# Reading a nanobody interface, mutation by mutation

The starting design is a 116-residue nanobody, modelled with its framework against a target strand and its CDR2 and CDR3 loops reaching toward a helix and neighbouring segments. The target is a halobacterial output domain-containing protein from Haloferacales.

Target sequence: MKTTQSPGTHSVNAHSENTQVYCFEHEPDAEQTLTVSIARAIAAVTGTEPGSLRPRLYDVLDTEALEQLIRRSREAGSQVKVSFEIADLFITINGNSRILIQMPSTS

Starting nanobody: QVQLQESGGGLVQAGGSLRLSCVASGRTIENDAMVWFRQAPGKERKFVAAINDRSTMYAESVKGRFTISRDNAKNTVHLQMNSLKPEDTAVYYCHSYDKSTRRYYWGKGTQVTVSS

The predicted pose of the binder on its target:
């Protein structure tokens, strides 16, 4: 009779395929900046006011540098992506008008 | 068990209206951030509208045509959709965030089809 397992071996289950990425669009020529659009998107999903968000976006990254990087990427037609975490959310910004938020799922 | 259930979807001609509802059970959603997203086939879920205690927010593509509202007595959030266009065709999902537990909840979605 064969014994089946070594001590300490883990089974790796398939990862959840239901992780959702939510897209907020920012118009490049909008009156509000990309930074404001990101703050408003986070506030919408967390139920906070943009000015009351803690940590603030500028506490986590250099927002002026982000604005410049994305603008230059758009002008150059390059595919720059910037990703960061804030308020337990994973945020991705690409070189056009898309703000992608990955939210934790519940069971 | 917390559940969100969307309803009110269907087939409608362009220029028509639909009213979506999201009814919560298992908890009171009056203090939650409530968000509608929509997903067309093969696309990401895109933000449509949000409501919290203080304000509403709309995607530019729906501003002036859609209105989000909350009925706390019925534990329900609504999305009134007017002047519907074929590009509004999608599955519409309701999303809830409970600030006190930092948990997110999603509904199963309701189909909206706008014919030309």
């Amino acid at each position: 009779m064969k014994t089946t397992q070594s001590p300490g071996t883990h089974s790796v289950n398939a990862h959840s395929e239901n992780t959702q990425v939510y897209c907020f669009e920012h118009e490049p020529d909008a009156e509000q900046t990309l930074t404001v659009s990101i703050a408003r998107a986070i506030a919408a999903v967390t139920g906070t006011e943009p000015g009351s968000l803690r940590p603030r976006l500028y506490d986590v990254l250099d927002t002026e540098a982000l604005e410049q990087l994305i603008r230059r990427s758009r002008e150059a037609g390059s595919q720059v992506k910037v990703s960061f975490e804030i308020a337990d959310l994973f945020i991705t910004i690409n070189g056009n008008s898309r703000i992608l938020i990955q939210m934790p799922s519940t069971s | 068990q917390v559940q969100l259930q969307e309803s009110g979807g269907g087939l409608v001609q362009a220029g028509g209206s639909l009213r979506l509802s999201c009814v919560a059970s298992g908890r009171t959603i009056e203090n939650d951030a409530m968000v509608w997203f929509r997903q067309a086939p093969g696309k990401e879920r895109k933000f449509v509208a949000a409501i919290n205690d203080r304000s509403t927010m709309y995607a530019e593509s729906v501003k002036g045509r859609f209105t989000i509202s909350r009925d706390n007595a019925k534990n329900t959030v609504h999305l009134q959709m007017n002047s519907l266009k074929p590009e509004d065709t999608a599955v519409y999902y309701c999303h809830s965030y409970d600030k006190s537990t930092r948990r997110y909840y999603w509904g199963k979605g309701t189909q909206v089809t706008v014919s030309s």

Numbering runs sequentially along each chain, without an antibody scheme. Every structure and outcome here is computed, with effects judged by comparing predicted interfaces, and nothing is measured.

The binder's R45 and F47 form backbone hydrogen bonds with target C23, while its F37 and W106 rest on target Y22. Salt bridges join binder E44 to target R98 and binder K46 to target E25. Each trial mutates the best design so far and is compared with it.

## Trial 1: Positions 55 and 97

Q: Do S to R at position 55 and Y to F at position 97 make this binder stickier?

A: No, it is predicted to be less sticky, so the starting design stays. In CDR2, S55 grazes target E49, and in CDR3, Y97 rests on target T46. The variant has no reliable pose, leaving the contribution of each mutation unclear.

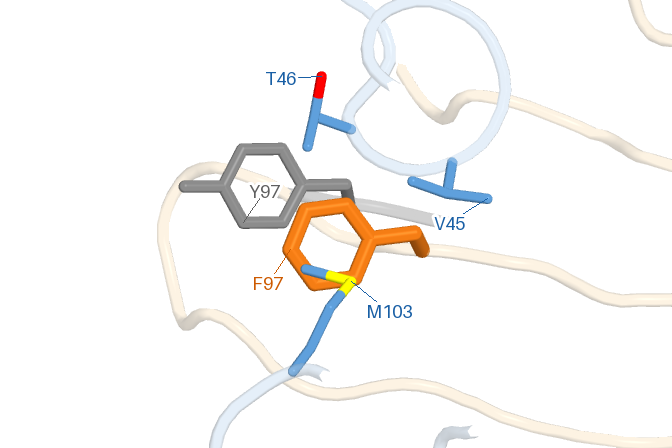
Y to F at position 97 near target V45, T46 and M103, with the old side chain gray, the new one orange and target residues blue. In every panel, a dashed line is a polar contact in that particular model; the discussion ignores those that don't recur across predictions.

## Trial 2: Position 104

Q: With Y to N at position 104, would the binder hold on more firmly?

A: No, less firmly in the prediction, and the mutation is dropped. CDR3's Y104 lies against target M103 and P104, whereas the variant cannot be placed confidently. A small polar amide may be a poor substitute for a ring on this nonpolar patch.

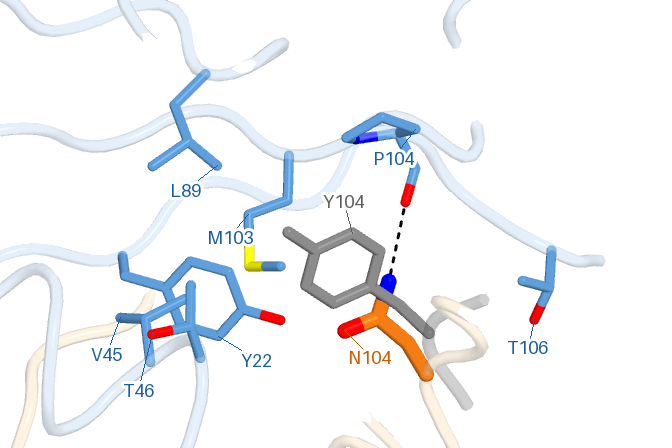
Y to N at position 104, with target Y22, M103 and P104.

## Trial 3: Positions 54, 97 and 104

Q: Do R to D at position 54, Y to F at position 97 and Y to P at position 104 disrupt association?

A: No, predicted association is promoted, and all three carry forward. The pose shifts. Binder F97 adds target M103 to its packing on T46, and binder P104 settles against target Q20. In CDR2, D54 gives up arginine's faint contact with target E49. Proline may usefully stiffen CDR3, but no single mutation can take the credit.

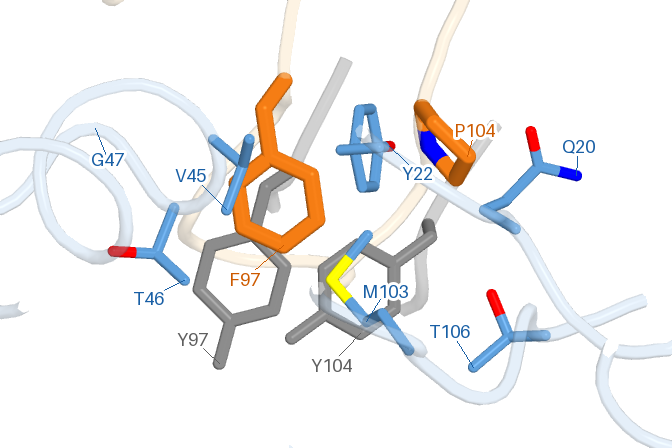
Y to P at position 104 and Y to F at position 97, with target Q20, T46 and M103.

## Trial 4: Position 103

Q: Does R to G at position 103 make the binder stickier?

A: No, the prediction is far less sticky, and arginine stays. This CDR3 residue hydrogen-bonds to the backbone of target S107. With glycine, no dependable pose emerges, perhaps because the loop loses a long side chain and becomes more flexible.

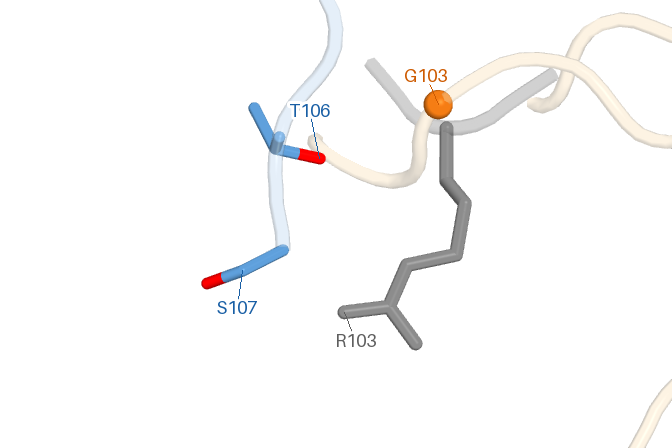
R to G at position 103, laid onto the earlier pose beside target T106 and S107.

## Trial 5: Positions 56 and 97

Q: Would T to S at position 56 and F to Y at position 97 give a firmer hold?

A: No, the modelled hold is weaker, and neither is kept. The backbone of CDR2's T56 hydrogen-bonds to target R40, while S56 makes no lasting contact. Binder M57 also leaves target F24. Binder Y97 adds packing on target V45, so an extra contact does not guarantee a better design.

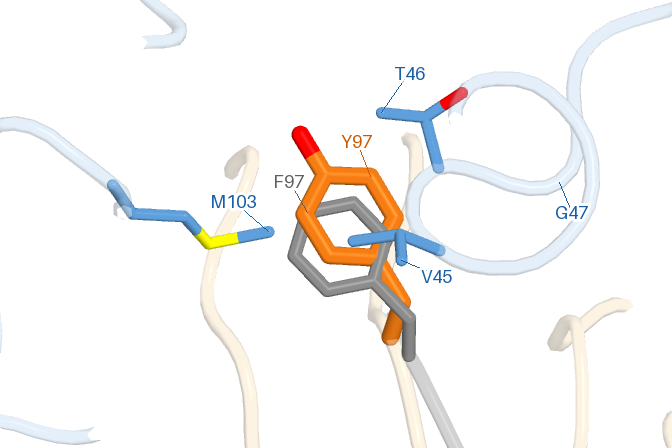
F to Y at position 97, with target V45, T46 and M103.

## Trial 6: Positions 33, 50 and 53

Q: Do A to F at position 33, A to M at position 50 and D to F at position 53 disrupt association?

A: Yes, predicted association is badly disrupted, and all are discarded. CDR1's A33 and CDR2's A50 both brush target A44, while binder D53 sits near the like-charged target E49. The variant lacks a convincing pose. Three bulkier side chains plausibly crowd the helix end, outweighing any relief from charge repulsion.

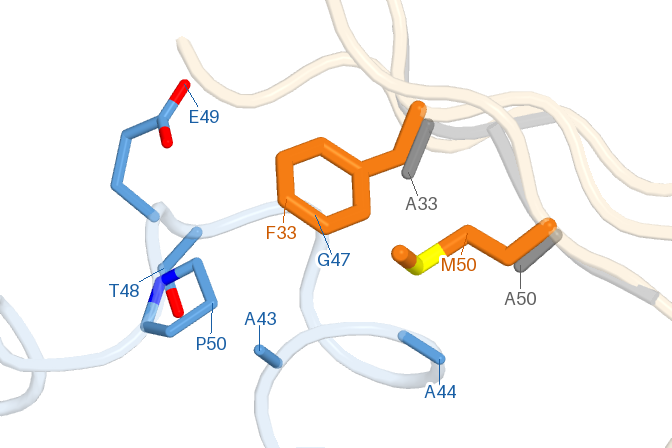
A to F at position 33 and A to M at position 50, with target A43, A44 and G47.

## Trial 7: Positions 33 and 55

Q: Do A to N at position 33 and S to R at position 55 make the binder stickier?

A: Yes, it is computed to be stickier, and both are kept. Where alanine only grazes the target, N33 hydrogen-bonds to the backbone of target A44 and packs against G47. Unlike serine, R55 forms a salt bridge with target E49 and bonds to the G47 backbone. Helix ends often expose carbonyls, which should suit these hydrogen-bond donors. R55 also features in trial 1, so context evidently matters.

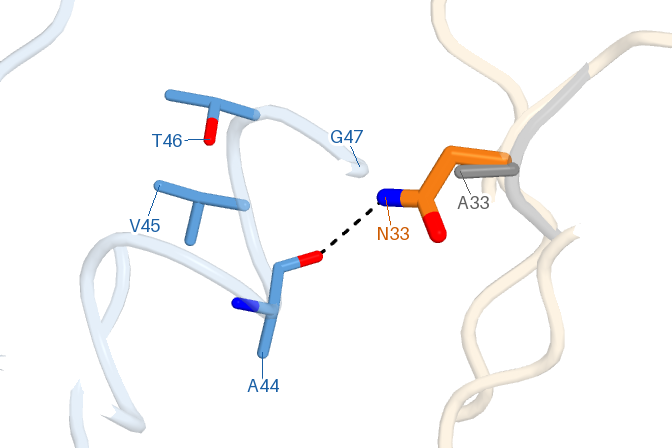
A to N at position 33 beside target A44 and G47, with the old binder laid onto the new pose.

## Trial 8: Position 104

Q: With P to T at position 104, would the binder grip more firmly?

A: No, its predicted grip is looser, so proline stays. Binder P104 nestles against target Q20 and S105, whereas threonine only skims target Q20, Y22 and M103. The rigid ring probably helps hold CDR3 in a shape that fits.

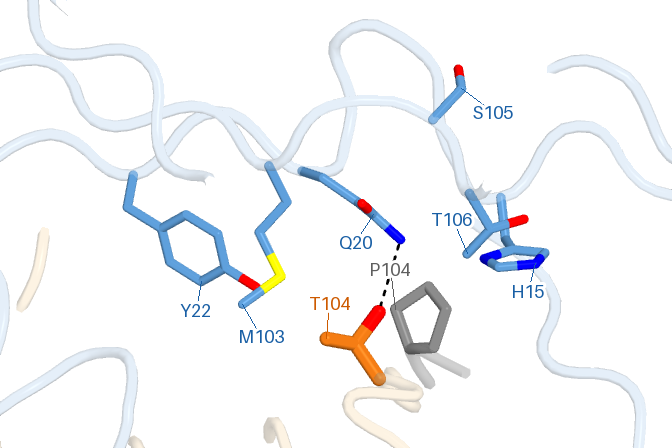
P to T at position 104, with target Q20, Y22, M103 and S105.

## Trial 9: Positions 28 and 103

Q: Do T to S at position 28 and R to K at position 103 disrupt association?

A: No, association is promoted in the model, and both carry forward. CDR1 position 28 makes no stable target contact with either residue. Binder K103, like arginine in the preceding best design, only brushes target T106 and S107. The contacts do not explain this gain.

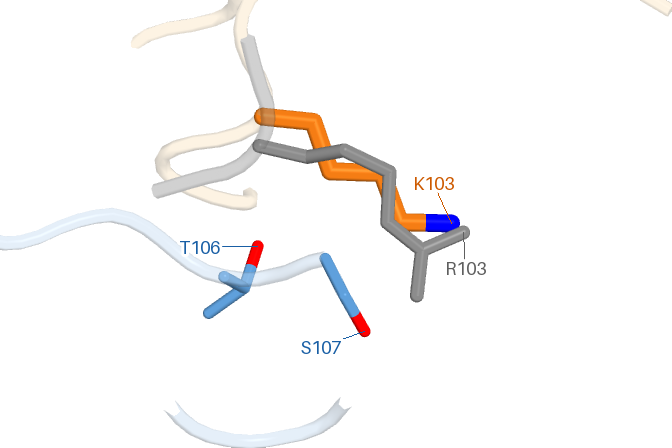
R to K at position 103, with target T106 and S107.

## Trial 10: Positions 54, 57 and 101

Q: Do D to E at position 54, M to Q at position 57 and T to I at position 101 make the binder stickier?

A: No, less sticky by prediction, and none is kept. CDR2's M57 packs against target R40, A43 and A44, which glutamine hardly reaches. In CDR3, I101 loses the hydrogen bond from the T101 backbone to target T106. Binder position 54 stays uninvolved. Either lost contact could matter.

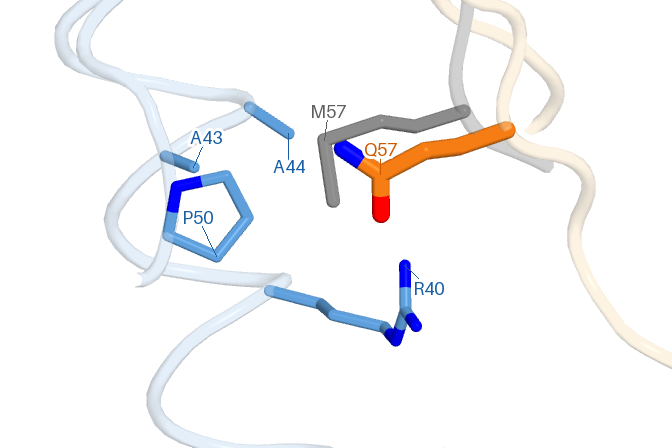
M to Q at position 57, with target R40, A43 and A44.

## Trial 11: Position 57

Q: Would M to Q at position 57, by itself, give a firmer hold?

A: No, the computed hold is less firm, and methionine stays. Glutamine keeps the packing on target A44 but loses that on R40 and A43. Binder R102 also loses a backbone hydrogen bond to target T106. Greasy methionine likely suits this alanine-lined helix face better than a polar amide.

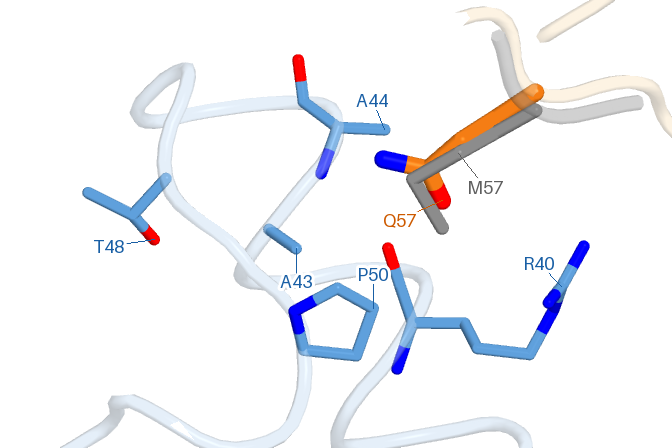
M to Q at position 57 as a lone mutation, with target R40, A43 and A44.

## Trial 12: Position 102

Q: Does R to Y at position 102 disrupt association?

A: Yes, severely according to the prediction, so it is rejected. CDR3's R102 bonds to the backbone of target P104 and uses its own backbone to bind target T106. Tyrosine leaves no trustworthy pose, suggesting that a stiff ring cannot stand in for a flexible donor along the target's tail.

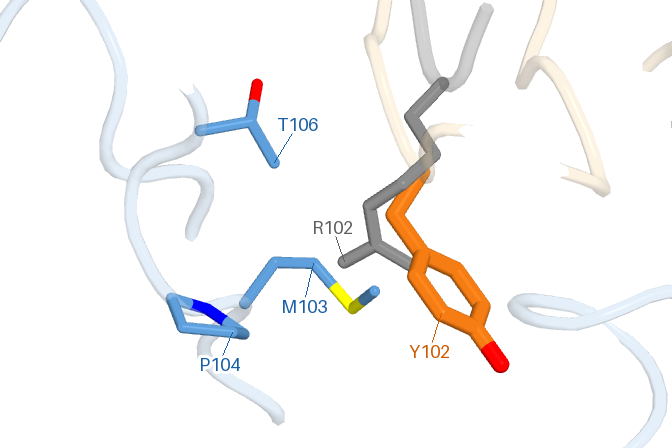
R to Y at position 102, with target M103, P104 and T106.

## Trial 13: Position 55

Q: Does R to H at position 55 make the binder stickier?

A: No, it is predicted to be much less sticky, and arginine remains. Histidine still packs on target E49, but a hydrogen bond replaces the salt bridge. Binder R102 also loses its backbone bonds to target T106. Shorter and mostly neutral, histidine is probably a poorer partner for this acidic site.

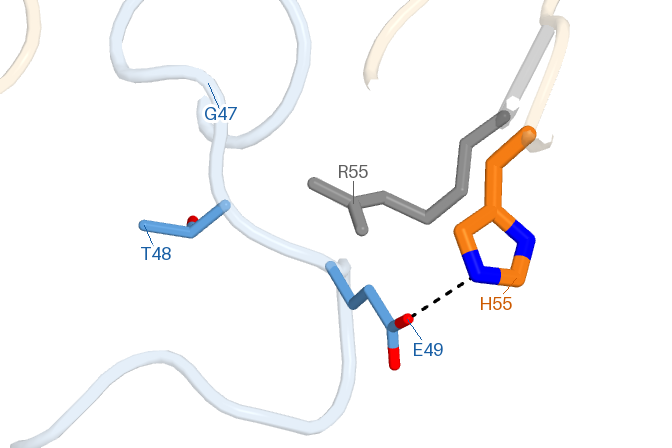
R to H at position 55, with target G47, T48 and E49.

## Trial 14: Position 33

Q: With N to Y at position 33, would the binder hold on more firmly?

A: No, far less firmly in the model, and the mutation is dropped. N33 bonds to the backbone of target A44 and lies against G47, while the tyrosine variant finds no credible pose. Together with phenylalanine in trial 6, this suggests too little room for an aromatic ring.

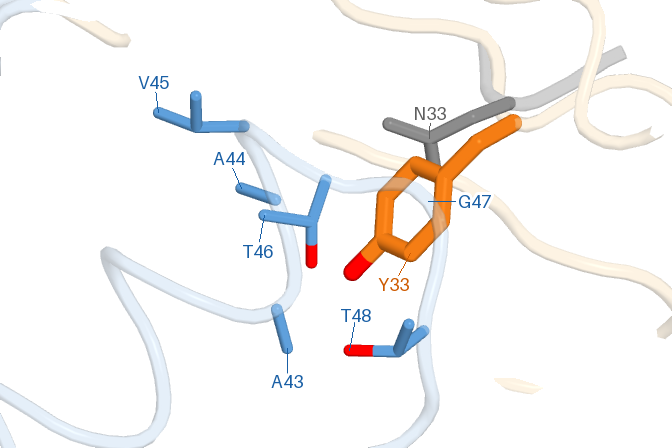
N to Y at position 33, with target A44, T46 and G47.

## Trial 15: Position 53

Q: Does D to G at position 53 disrupt association?

A: No, predicted association improves, and glycine carries forward. Neither residue contacts the target steadily, but nearby binder R55 gains a hydrogen bond to the backbone of target G47. The benefit may be indirect, with glycine letting CDR2 adjust or removing a negative charge near target E49.

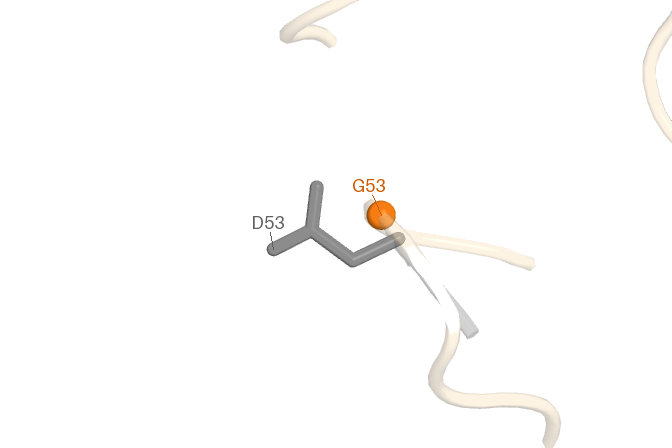
D to G at position 53, with no target residue close enough to be drawn.

## Trial 16: Positions 101 and 104

Q: Do T to I at position 101 and P to T at position 104 make the binder stickier?

A: No, the prediction is much less sticky, and both are discarded. Binder I101 again loses the backbone bond to target T106, and T104 trades proline's packing on target Q20 and S105 for glancing contacts. Binder K99 also loses its bond to target T46. The drop exceeds that for T104 alone in trial 8, so the effects may compound.

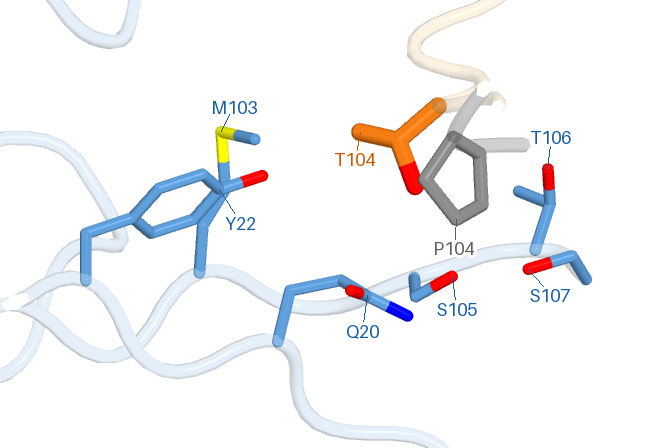
P to T at position 104, with target Q20, S105 and T106.

## Trial 17: Positions 52 and 99

Q: Would N to T at position 52 and K to S at position 99 give a firmer hold?

A: No, the expected hold is far weaker, and neither is kept. CDR2's N52 bonds to the backbone of target G47, and CDR3's K99 to that of target T46. The variant cannot be docked with confidence. The replacements may lack the necessary reach, though their effects cannot be separated.

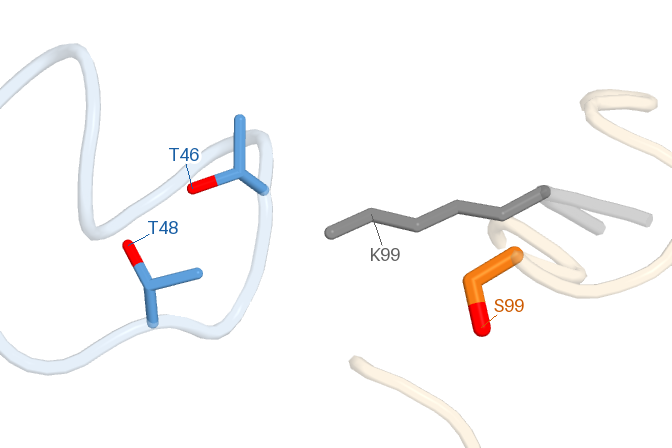
K to S at position 99, laid onto the earlier pose beside target T46 and T48.

## Trial 18: Positions 33, 55 and 104

Q: Do N to A at position 33, R to E at position 55 and P to Y at position 104 disrupt association?

A: Yes, modelled association suffers greatly, and all are rejected. Binder A33 loses the hydrogen bond to target A44. Binder E55 gives up arginine's bonds to target G47 and T48 and puts a negative charge beside target E49. Binder Y104 packs on target M103 instead of Q20 and S105. The pose shifts, and binder M57 leaves target A43 and A44. Repulsion probably contributes, but is not isolated.

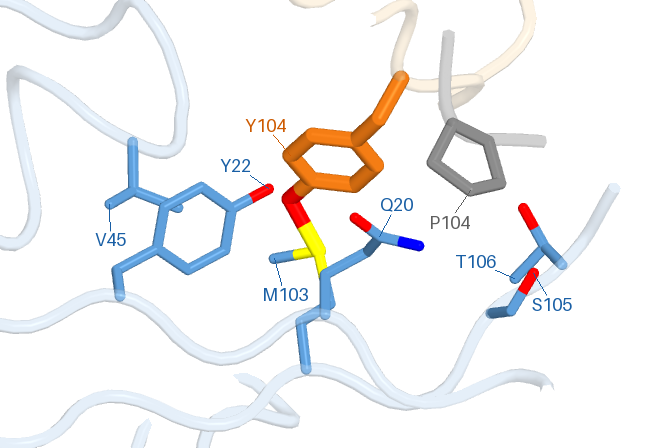
P to Y at position 104, with target Q20, M103 and S105.

## What this target wants

The best design overall comes from trial 15. It is predicted to bind far better than the start, with a confidently modelled interface, and carries S28, N33, G53, D54, R55, F97, K103 and P104.

Final nanobody: QVQLQESGGGLVQAGGSLRLSCVASGRSIENDNMVWFRQAPGKERKFVAAINGDRTMYAESVKGRFTISRDNAKNTVHLQMNSLKPEDTAVYYCHSFDKSTRKPYWGKGTQVTVSS

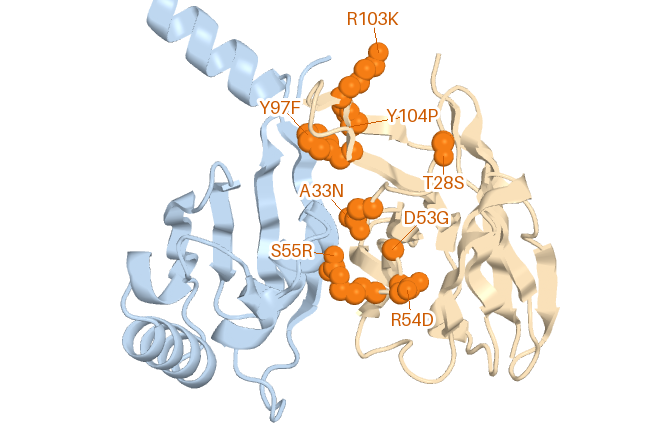
The final complex, with the target pale blue, the binder pale orange and side chains that differ from the start as orange spheres.

At the target's helix end and adjoining loop, A44 to E49, the predictions favor hydrogen-bond donors: compact asparagines at binder positions 33 and 52, and long, positive K99 and R55. Nonpolar binder M57 suits the helix face. Along the target's tail, they favor the binder's T101 and R102 for backbone bonding, F97 and rigid P104 for packing, and lysine at 103. Glycine at binder position 53 seems to help indirectly.

The framework, never mutated here, supplies the rest. Binder F37, F47 and W106 cover target Y22 and F24, while binder E44 and K46 pair with target R98 and E25.

The predictions argue against aromatic rings at binder positions 33 and 102, histidine or probably an acid at 55, glutamine at 57, glycine at 103, and small polar residues at 104. Preferences seen only in combined mutations, including those at 52, 97, 99 and 101, remain less certain.